The starting design is a 78-residue minibinder of four helices, set against an N-acetylmuramidase domain-containing protein from Rhodobacterales, mainly through its third and fourth helices. Every structure and outcome here is a computational prediction, and none comes from an assay.

Target sequence: MNIWKGKAKRLDDIDLPRIGATIGVGEDEIHAVLDVEASGSGFDAKGRLKALFEPHIFYRQLGEGAKRDAAVAQGLAYRRWGEKRYPRDSYPRIEAAIVIDRDAALRSTSWGLPQMMGFNAGLAGFASAEAMVKAFAADEEAQLAGMVMFIVNAGLDDELRSHDWRGFARGYNGPGYARYGYHTKLEAAFKNWARIRDTPYPA

Starting binder: MSDLERIAELVQKLADTDNPREVAAEVWDFIEEVDPDFDPSDPADQEFYLELIWEQLKELGGVALFAFIVKENERRAR

Folding the sequences together gives this model.
């Protein structure tokens, strides 16, 4: 039942160059993306996968019908983004939403290190939101692999290989990327990591 | 329905599809149809529509899908 608690294994030294090699980059490119685009650990202090439940997405995922009406009545769904503050711990709402519709609840939550929306599980390389959450709960390596698969499917791997930090940030962070310095942060992180001796990984 | 409301509907389709590359093309096809002065290689024209689409994706929780919109614009700008 608690698919969001597994082994909670953190990234190892070898995971970054291993995953980087699958898309023709080194560990320094992967380090830069993690430093700028992800936040710390994919797990909370209780060993649960980091999660943020999105009631406006649940509203949309349920569609018109009795399930949505029930979700609205319980304060688990509403039509527009930002109508109510987010609680610090999403899991009470995730558990309540699962009682209404398990797949919709998982699809309406962002998960783990990349904060991957469950409805994007296919683009992250998983058969379903549930399959993605189970894999993510076991291992940050699976979370990074999902993030990288999404980057490839979105066509942003070219930018990583060419060190086009502007192009990467425009696609990943949006049109305001330059105002917030995302491309500068990516370049700086990459250069800092490139000064450190890389973990050996046979190609 | 206004052209802006149509764009918002197509952006919603992007968030619901199994084929976001194809829907991204539908978004730009519609923009080119309704805005005959749109130049896909002009930064000001790009910025206007990219910002509009981004705000719709934020509303839908679909910001990760923005890259598909950008990549299709780049293809058309070449």
């Amino acid at each position: 039942m608690n698919i969001w608690k597994g082994k909670a294994k953190r990234l190892d030294d070898i995971d970054l160059p291993r995953i980087g090699a699958t898309i023709g980059v080194g560990e320094d490119e992967i380090h830069a993306v993690l430093d700028v685009e992800a936040s710390g650990s994919g797990f909370d202090a209780k060993g649960r996968l980091k999660a943020l439940f999105e009631p406006h997405i649940f509203y949309r995922q349920l569609g018109e019908g009795a399930k949505r009406d029930a979700a609205v009545a319980q304060g688990l769904a509403y039509r527009r983004w930002g109508e109510k503050r987010y609680p610090r711990d999403s899991y009470p709402r995730i558990e309540a939403a699962i009682v209404i519709d398990r797949d919709a609840a998982l699809r309406s939550t962002s998960w783990g290190l990349p904060q991957m929306m469950g409805f994007n599980a296919g683009l992250a390389g998983f058969a379903s939101a549930e399959a993605m959450v189970k894999a993510f709960a076991a291992d940050e390596e699976a979370q990074l692999a999902g993030m990288v698969m999404f980057i490839v499917n979105a066509g942003l791997d070219d930018e990583l290989r060419s060190h086009d930090w502007r192009g990467f940030a425009r696609g990943y962070n949006g049109p305001g990327y330059a105002r917030y310095g995302y491309h500068t942060k990516l370049e700086a992180a990459f250069k800092n990591w490139a000064r450190i001796r890389d973990t050996p990984y046979p190609a | 329905m206004s052209d802006l409301e149509r764009i918002a509907e197509l952006v919603q389709k992007l968030a619901d599809t199994d084929n976001p590359r194809e829907v991204a093309a539908e978004v730009w096809d519609f923009i080119e149809e309704v805005d005959p002065d749109f130049d896909p290689s002009d930064p000001a024209d790009q910025e206007f529509y990219l910002e509009l689409i981004w705000e719709q994706l934020k509303e839908l929780g679909g910001v990760a899908l923005f890259a598909f919109i950008v990549k299709e614009n780049e293809r058309r700008a070449r």

On the binder's fourth helix, Ala64, Ala67 and Phe68 cover a largely nonpolar target surface that includes Leu123, Phe150, Ala154 and Leu156. Binder Trp54 and Phe66 lie against the target's Gly174 and Pro175. Around the edges, binder Asp16 pairs with target Arg60, and binder Lys71 with target Glu159. Each round alters the best design so far, the incumbent, and changes always refer to binder residues.

Round one makes Q46E in the third helix, where the glutamine hydrogen-bonds to target Arg170. Predicted affinity rises, and the variant becomes the incumbent. Glu46 forms a salt bridge with the same arginine, so the gain probably comes from adding a complementary charge while keeping nearly the same shape.

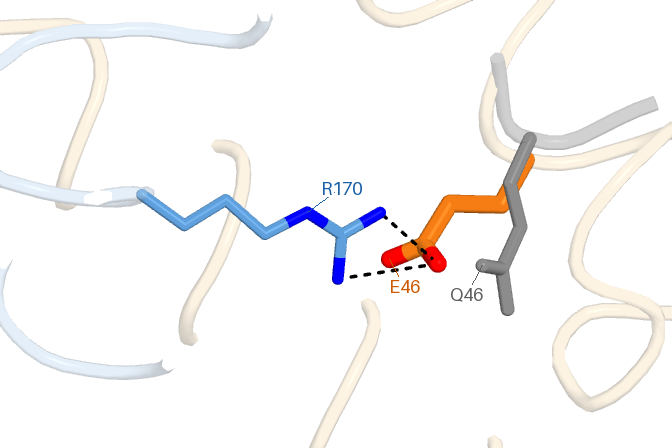
Q46E beside target Arg170, with the old side chain gray, the new one orange and target residues blue. Each close-up shows one of several predicted models, with close polar atoms joined by dashes; some don't hold up in repeat predictions, and the text doesn't count them.

Round two combines L10G, E46Q and K71Q. Leu10, in the first helix, has no steady target contact, Glu46 holds the new salt bridge, and Lys71 both pairs with target Glu159 and hydrogen-bonds to the backbone of Gly155. The set is predicted to diminish binding sharply and is dropped. No reliable pose emerges. Removing charge partners could be responsible, as could weakening a helix with glycine.

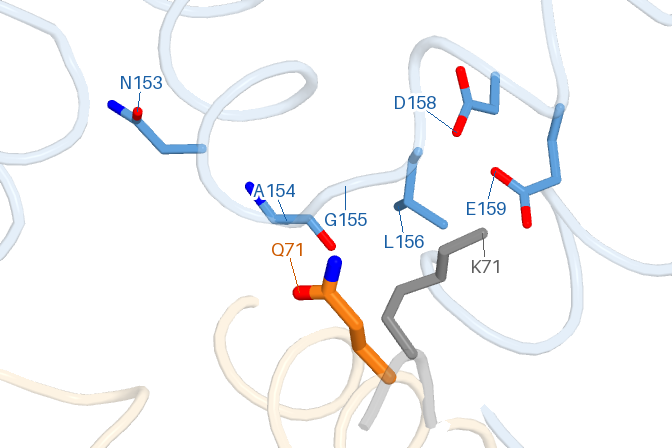
K71Q among target residues including Gly155, Leu156 and Glu159.

Round three brings A15S, E46Q and A67G. Ala15, in a loop, grazes target Phe119, Glu46 pairs with Arg170, and Ala67 rests on Leu156 and Gly171. Predicted affinity falls, so the incumbent stays. Ser15 still only grazes, Gln46 returns to a hydrogen bond, and Gly67 trades its packing for a backbone hydrogen bond with target Gly171. Undoing round one probably accounts for some of the loss, and the missing methyl group may add to it.

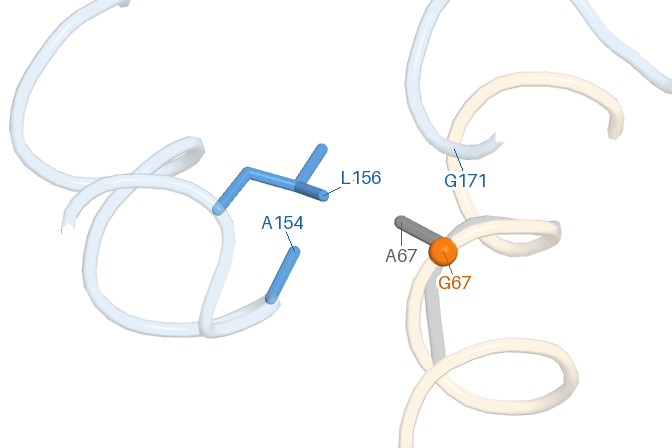
A67G with target Ala154, Leu156 and Gly171.

In round four the changes are Q12L, A15Q and L50M. All three old residues touch the target lightly: Gln12 at Arg60, Ala15 at Phe119, and Leu50 at Arg170 and Pro175. Together they are predicted to diminish binding and are not kept. Gln15 does settle against Phe119, and Leu12 still brushes Arg60, but Met50 leaves Pro175 and binder Phe66 loses its contact with target Gly171. A gain at the rim may not repay a disturbance nearer the center.

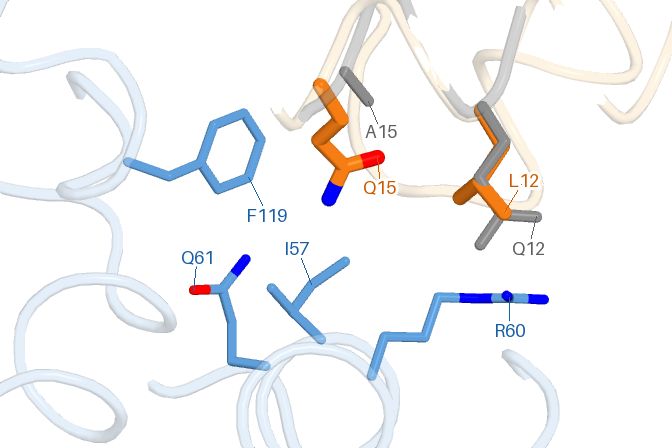
A15Q and Q12L near target Ile57, Arg60, Gln61 and Phe119.

Round five tests W28L, at a second-helix position with no steady target contact. Predicted affinity falls, and the tryptophan stays. The leucine does not engage the target either, yet binder Phe66 again comes off target Gly171. Perhaps the large ring supports the binder's fold and so helps position the fourth helix.

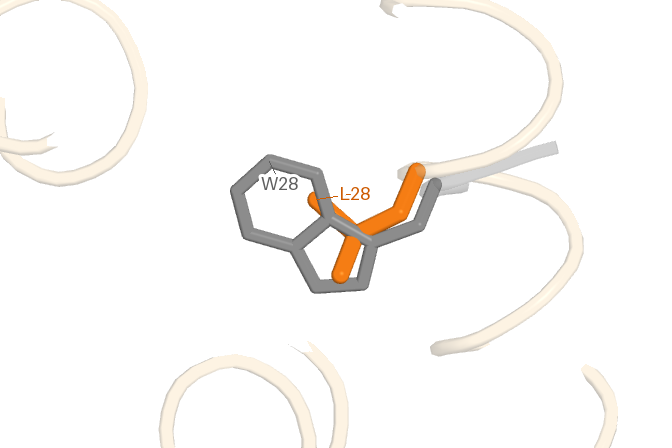
W28L, with no target residue near enough to draw.

Round six makes F68E, replacing a ring that lies against target Leu123, Asn153 and Ala154. This change alone is predicted to diminish binding severely and is discarded. The binder no longer docks convincingly. The likely reason is that a carboxylate is costly to strip of water, and this mostly nonpolar patch offers no positive charge in return.

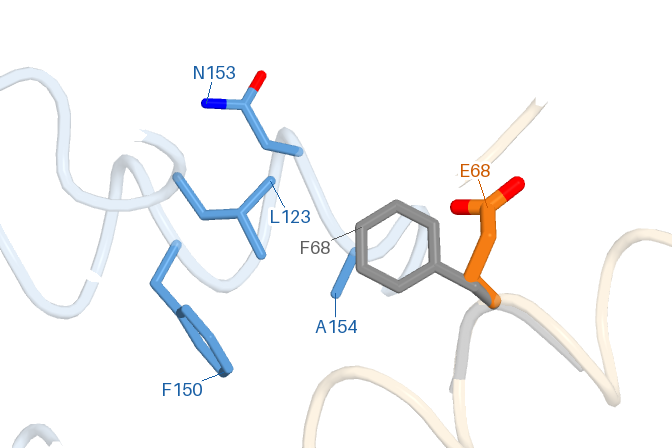
F68E facing target Leu123, Phe150, Asn153 and Ala154.

Round seven shortens a third-helix side chain with E51D, where the glutamate leans on target Pro175. Predicted affinity is essentially unchanged, and the incumbent keeps Glu51. The aspartate only just reaches the proline, which suggests that close packing here contributes little.

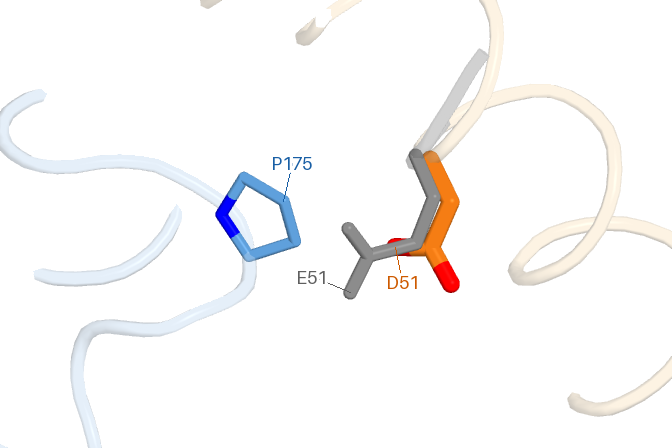
E51D next to target Pro175.

Round eight alters the fourth helix with F66V, A67L and K71H. Phe66 covers target Gly171, Gly174 and Pro175, Ala67 meets Leu156 and Gly171, and Lys71 holds Gly155 and Glu159. Predicted affinity falls steeply, and none is carried forward. With no dependable pose, the causes are guesses: valine may leave a gap, leucine may crowd a close approach, and histidine lacks lysine's reach and reliable charge.

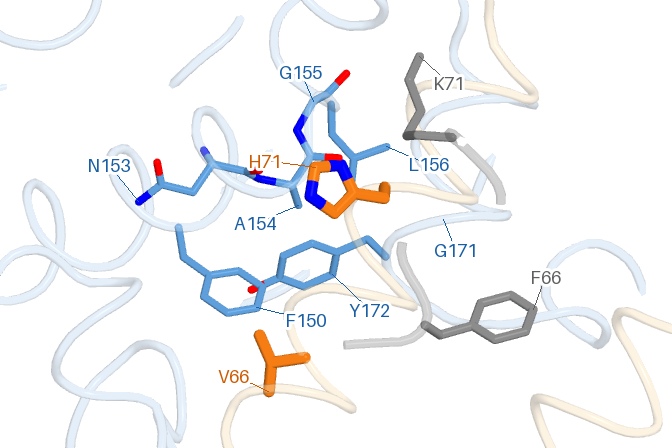
F66V and K71H, laid onto the earlier design's pose, near target residues including Gly155, Leu156 and Gly171.

Round nine works on the same helix with A67T, F68V and V70A. Ala67 sits on target Leu156 and Gly171, Phe68 sits on the patch around Ala154, and Val70 skims Gly171. The combination is predicted to diminish binding greatly and is set aside. Its placement on the target is uncertain. Threonine and valine both branch close to the backbone and suit helices relatively poorly, and valine covers less surface than phenylalanine, but the effects cannot be separated.

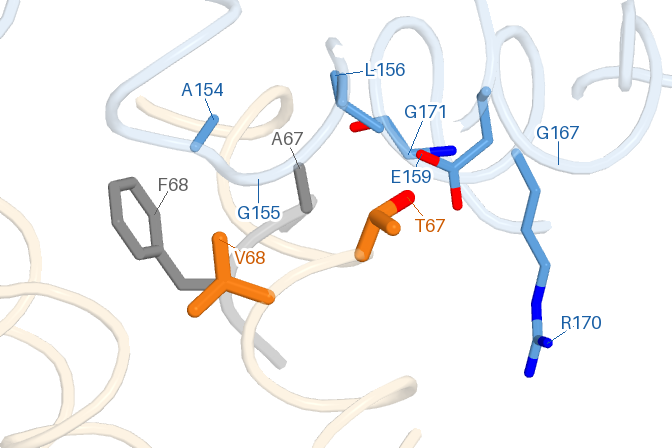
A67T and F68V with target residues including Ala154, Leu156 and Gly171.

Round ten tries L52F, at a third-helix position with no regular target contact. The change is predicted to boost binding, giving a new incumbent that carries both Glu46 and Phe52. The phenylalanine makes no steady target contact either, so the interface does not explain the gain. Better packing within the binder is one possibility.

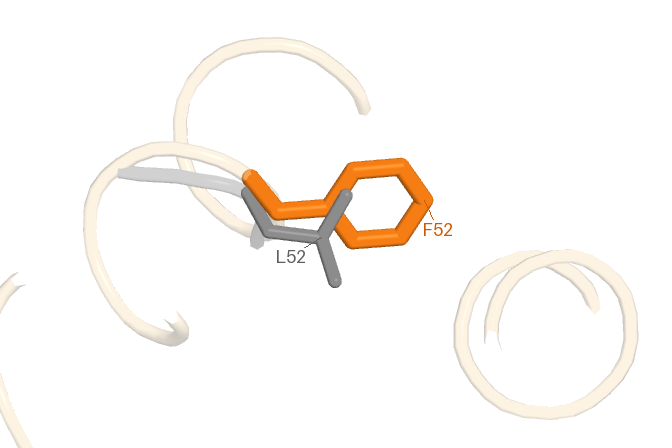
L52F, with no target residue close enough to show.

Round eleven applies W28L to this new background, where Trp28 still stands away from the target. Once more predicted affinity falls, and the change is rejected. Leu28 gains no steady contact, and binder Phe66 loses target Gly171 as before. The repetition strengthens the case for an indirect, structural role for the tryptophan.

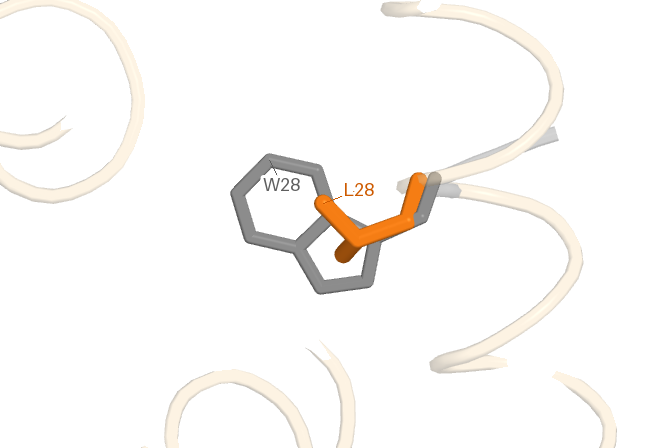
W28L in the Phe52 background, with no target residue in drawing range.

Round twelve joins E59D, A67K and E74R. The backbone of Glu59 hydrogen-bonds to target His56, Ala67 contacts Leu156 and Gly171, and Glu74 sits near the like charge of Glu159. Predicted affinity falls a long way, leaving the incumbent in place. No credible complex is modelled. Arginine at 74 might be expected to relieve repulsion, but any such benefit is hidden. A long, charged lysine in Ala67's snug site is a plausible culprit, though it is not tested alone.

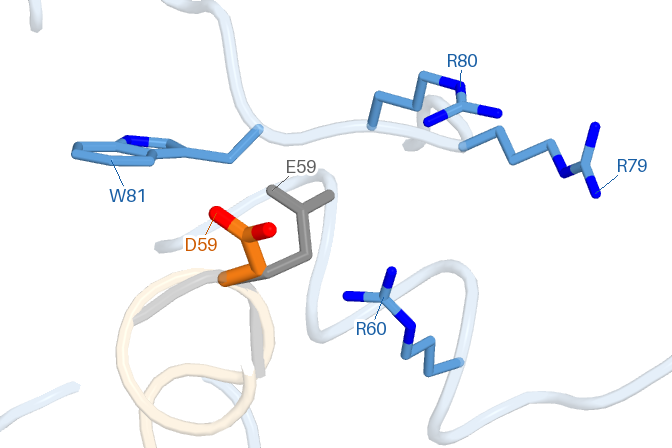
E59D, laid onto the earlier design's pose, near target Arg60, Arg79, Arg80 and Trp81.

Round thirteen introduces R21M, L65V and F66H. Arg21 has no steady target contact, Leu65 brushes target Phe119, Asn120, Leu123 and Phe150, and Phe66 lies over Gly171, Gly174 and Pro175. These are predicted to diminish binding drastically and are left behind. The model cannot place the binder with confidence. Histidine keeps a ring but is more polar, which may suit the glycine and proline surface poorly, and valine could also unsettle the helix.

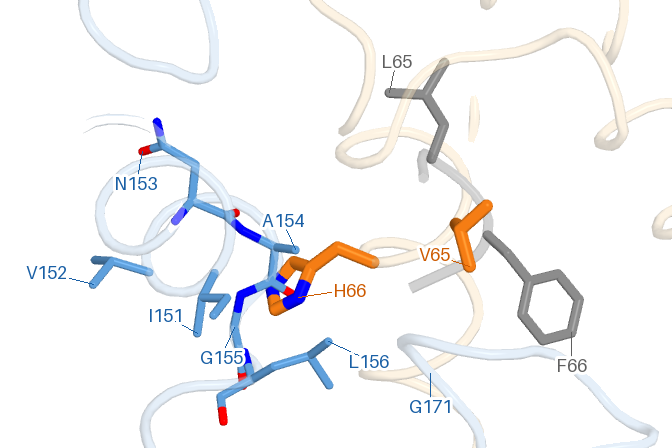
F66H and L65V, laid onto the earlier design's pose, with target residues including Ala154, Leu156 and Gly171.

Round fourteen makes L14H, D45S and E46Q. Neither Leu14, in the first helix, nor Asp45, in the third, steadily touches the target, while Glu46 pairs with Arg170. Predicted affinity rises, and all three enter the incumbent. None of the new residues has a steady target contact, but the pose shifts. Binder Asp16 gains a hydrogen bond to target Gln61 and a salt bridge to Arg107, and binder Gln12 gains a backbone hydrogen bond with Arg60. Binder Phe68 leaves target Leu123 and Asn153, and binder Glu74 moves away from Glu159. The new arrangement seems to outweigh the lost salt bridge, though no single change can be credited.

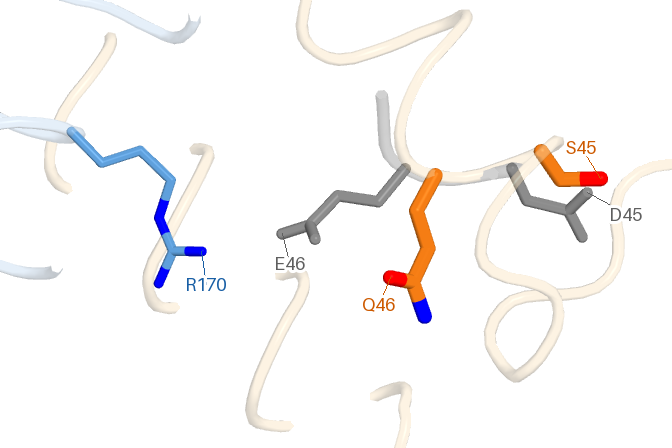
E46Q and D45S near target Arg170.

Round fifteen combines Q12A, F30L and F68M. Gln12 has its backbone hydrogen bond with target Arg60, Phe30 in the second helix has no steady target contact, and Phe68 now rests on Ala154 and Gly155. The trio is predicted to boost binding and is kept. Ala12 preserves the backbone bond, Leu30 stays off the target, and Met68 contacts Ala154. Binder Leu60 loses target Ile57, and binder Glu74 drifts back toward Glu159, so the contacts do not readily explain the gain. Methionine does keep position 68 nonpolar, which may be why it is tolerated where glutamate was not.

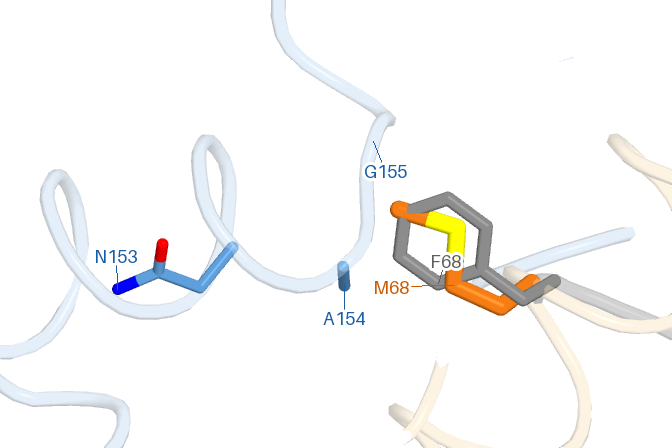
F68M with target Asn153, Ala154 and Gly155.

That variant is the best of the run, with a confidently modelled interface and a predicted affinity far above the starting design's. It carries Q12A, L14H, F30L, D45S, L52F and F68M, with position 46 back at glutamine.

Final binder: MSDLERIAELVAKHADTDNPREVAAEVWDLIEEVDPDFDPSDPASQEFYLEFIWEQLKELGGVALFAMIVKENERRAR

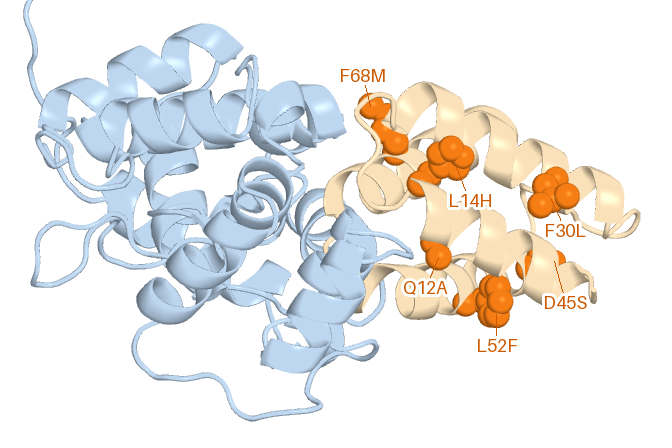
The final complex, with the target pale blue, the binder pale orange and side chains that differ from the start as orange spheres.

For this target, the predictions favor a largely nonpolar helix laid close against the surface. Binder Val63 and Ala64 meet target Phe150, and small Ala67 fits against Ala154, Leu156 and Gly171. Aromatic Trp54 and Phe66 cover target Gly174 and Pro175, while position 68 suits a sizable nonpolar side chain such as methionine or phenylalanine. Every variant that altered 66 or 67 fared worse, although always alongside other changes.

At the rim, the favored design answers the target's charges: binder Lys71 with Glu159, Asp16 with Arg107, and Glu74 with Arg170, despite the nearby Glu159. Glutamate at 46 helps in the original pose but is dispensable in the shifted one. Away from the interface, the predictions favor Trp28 and Phe52 over leucine. They argue most clearly against an acidic residue at 68, and more tentatively against enlarging Ala67, making Phe66 smaller or more polar, or giving up Lys71.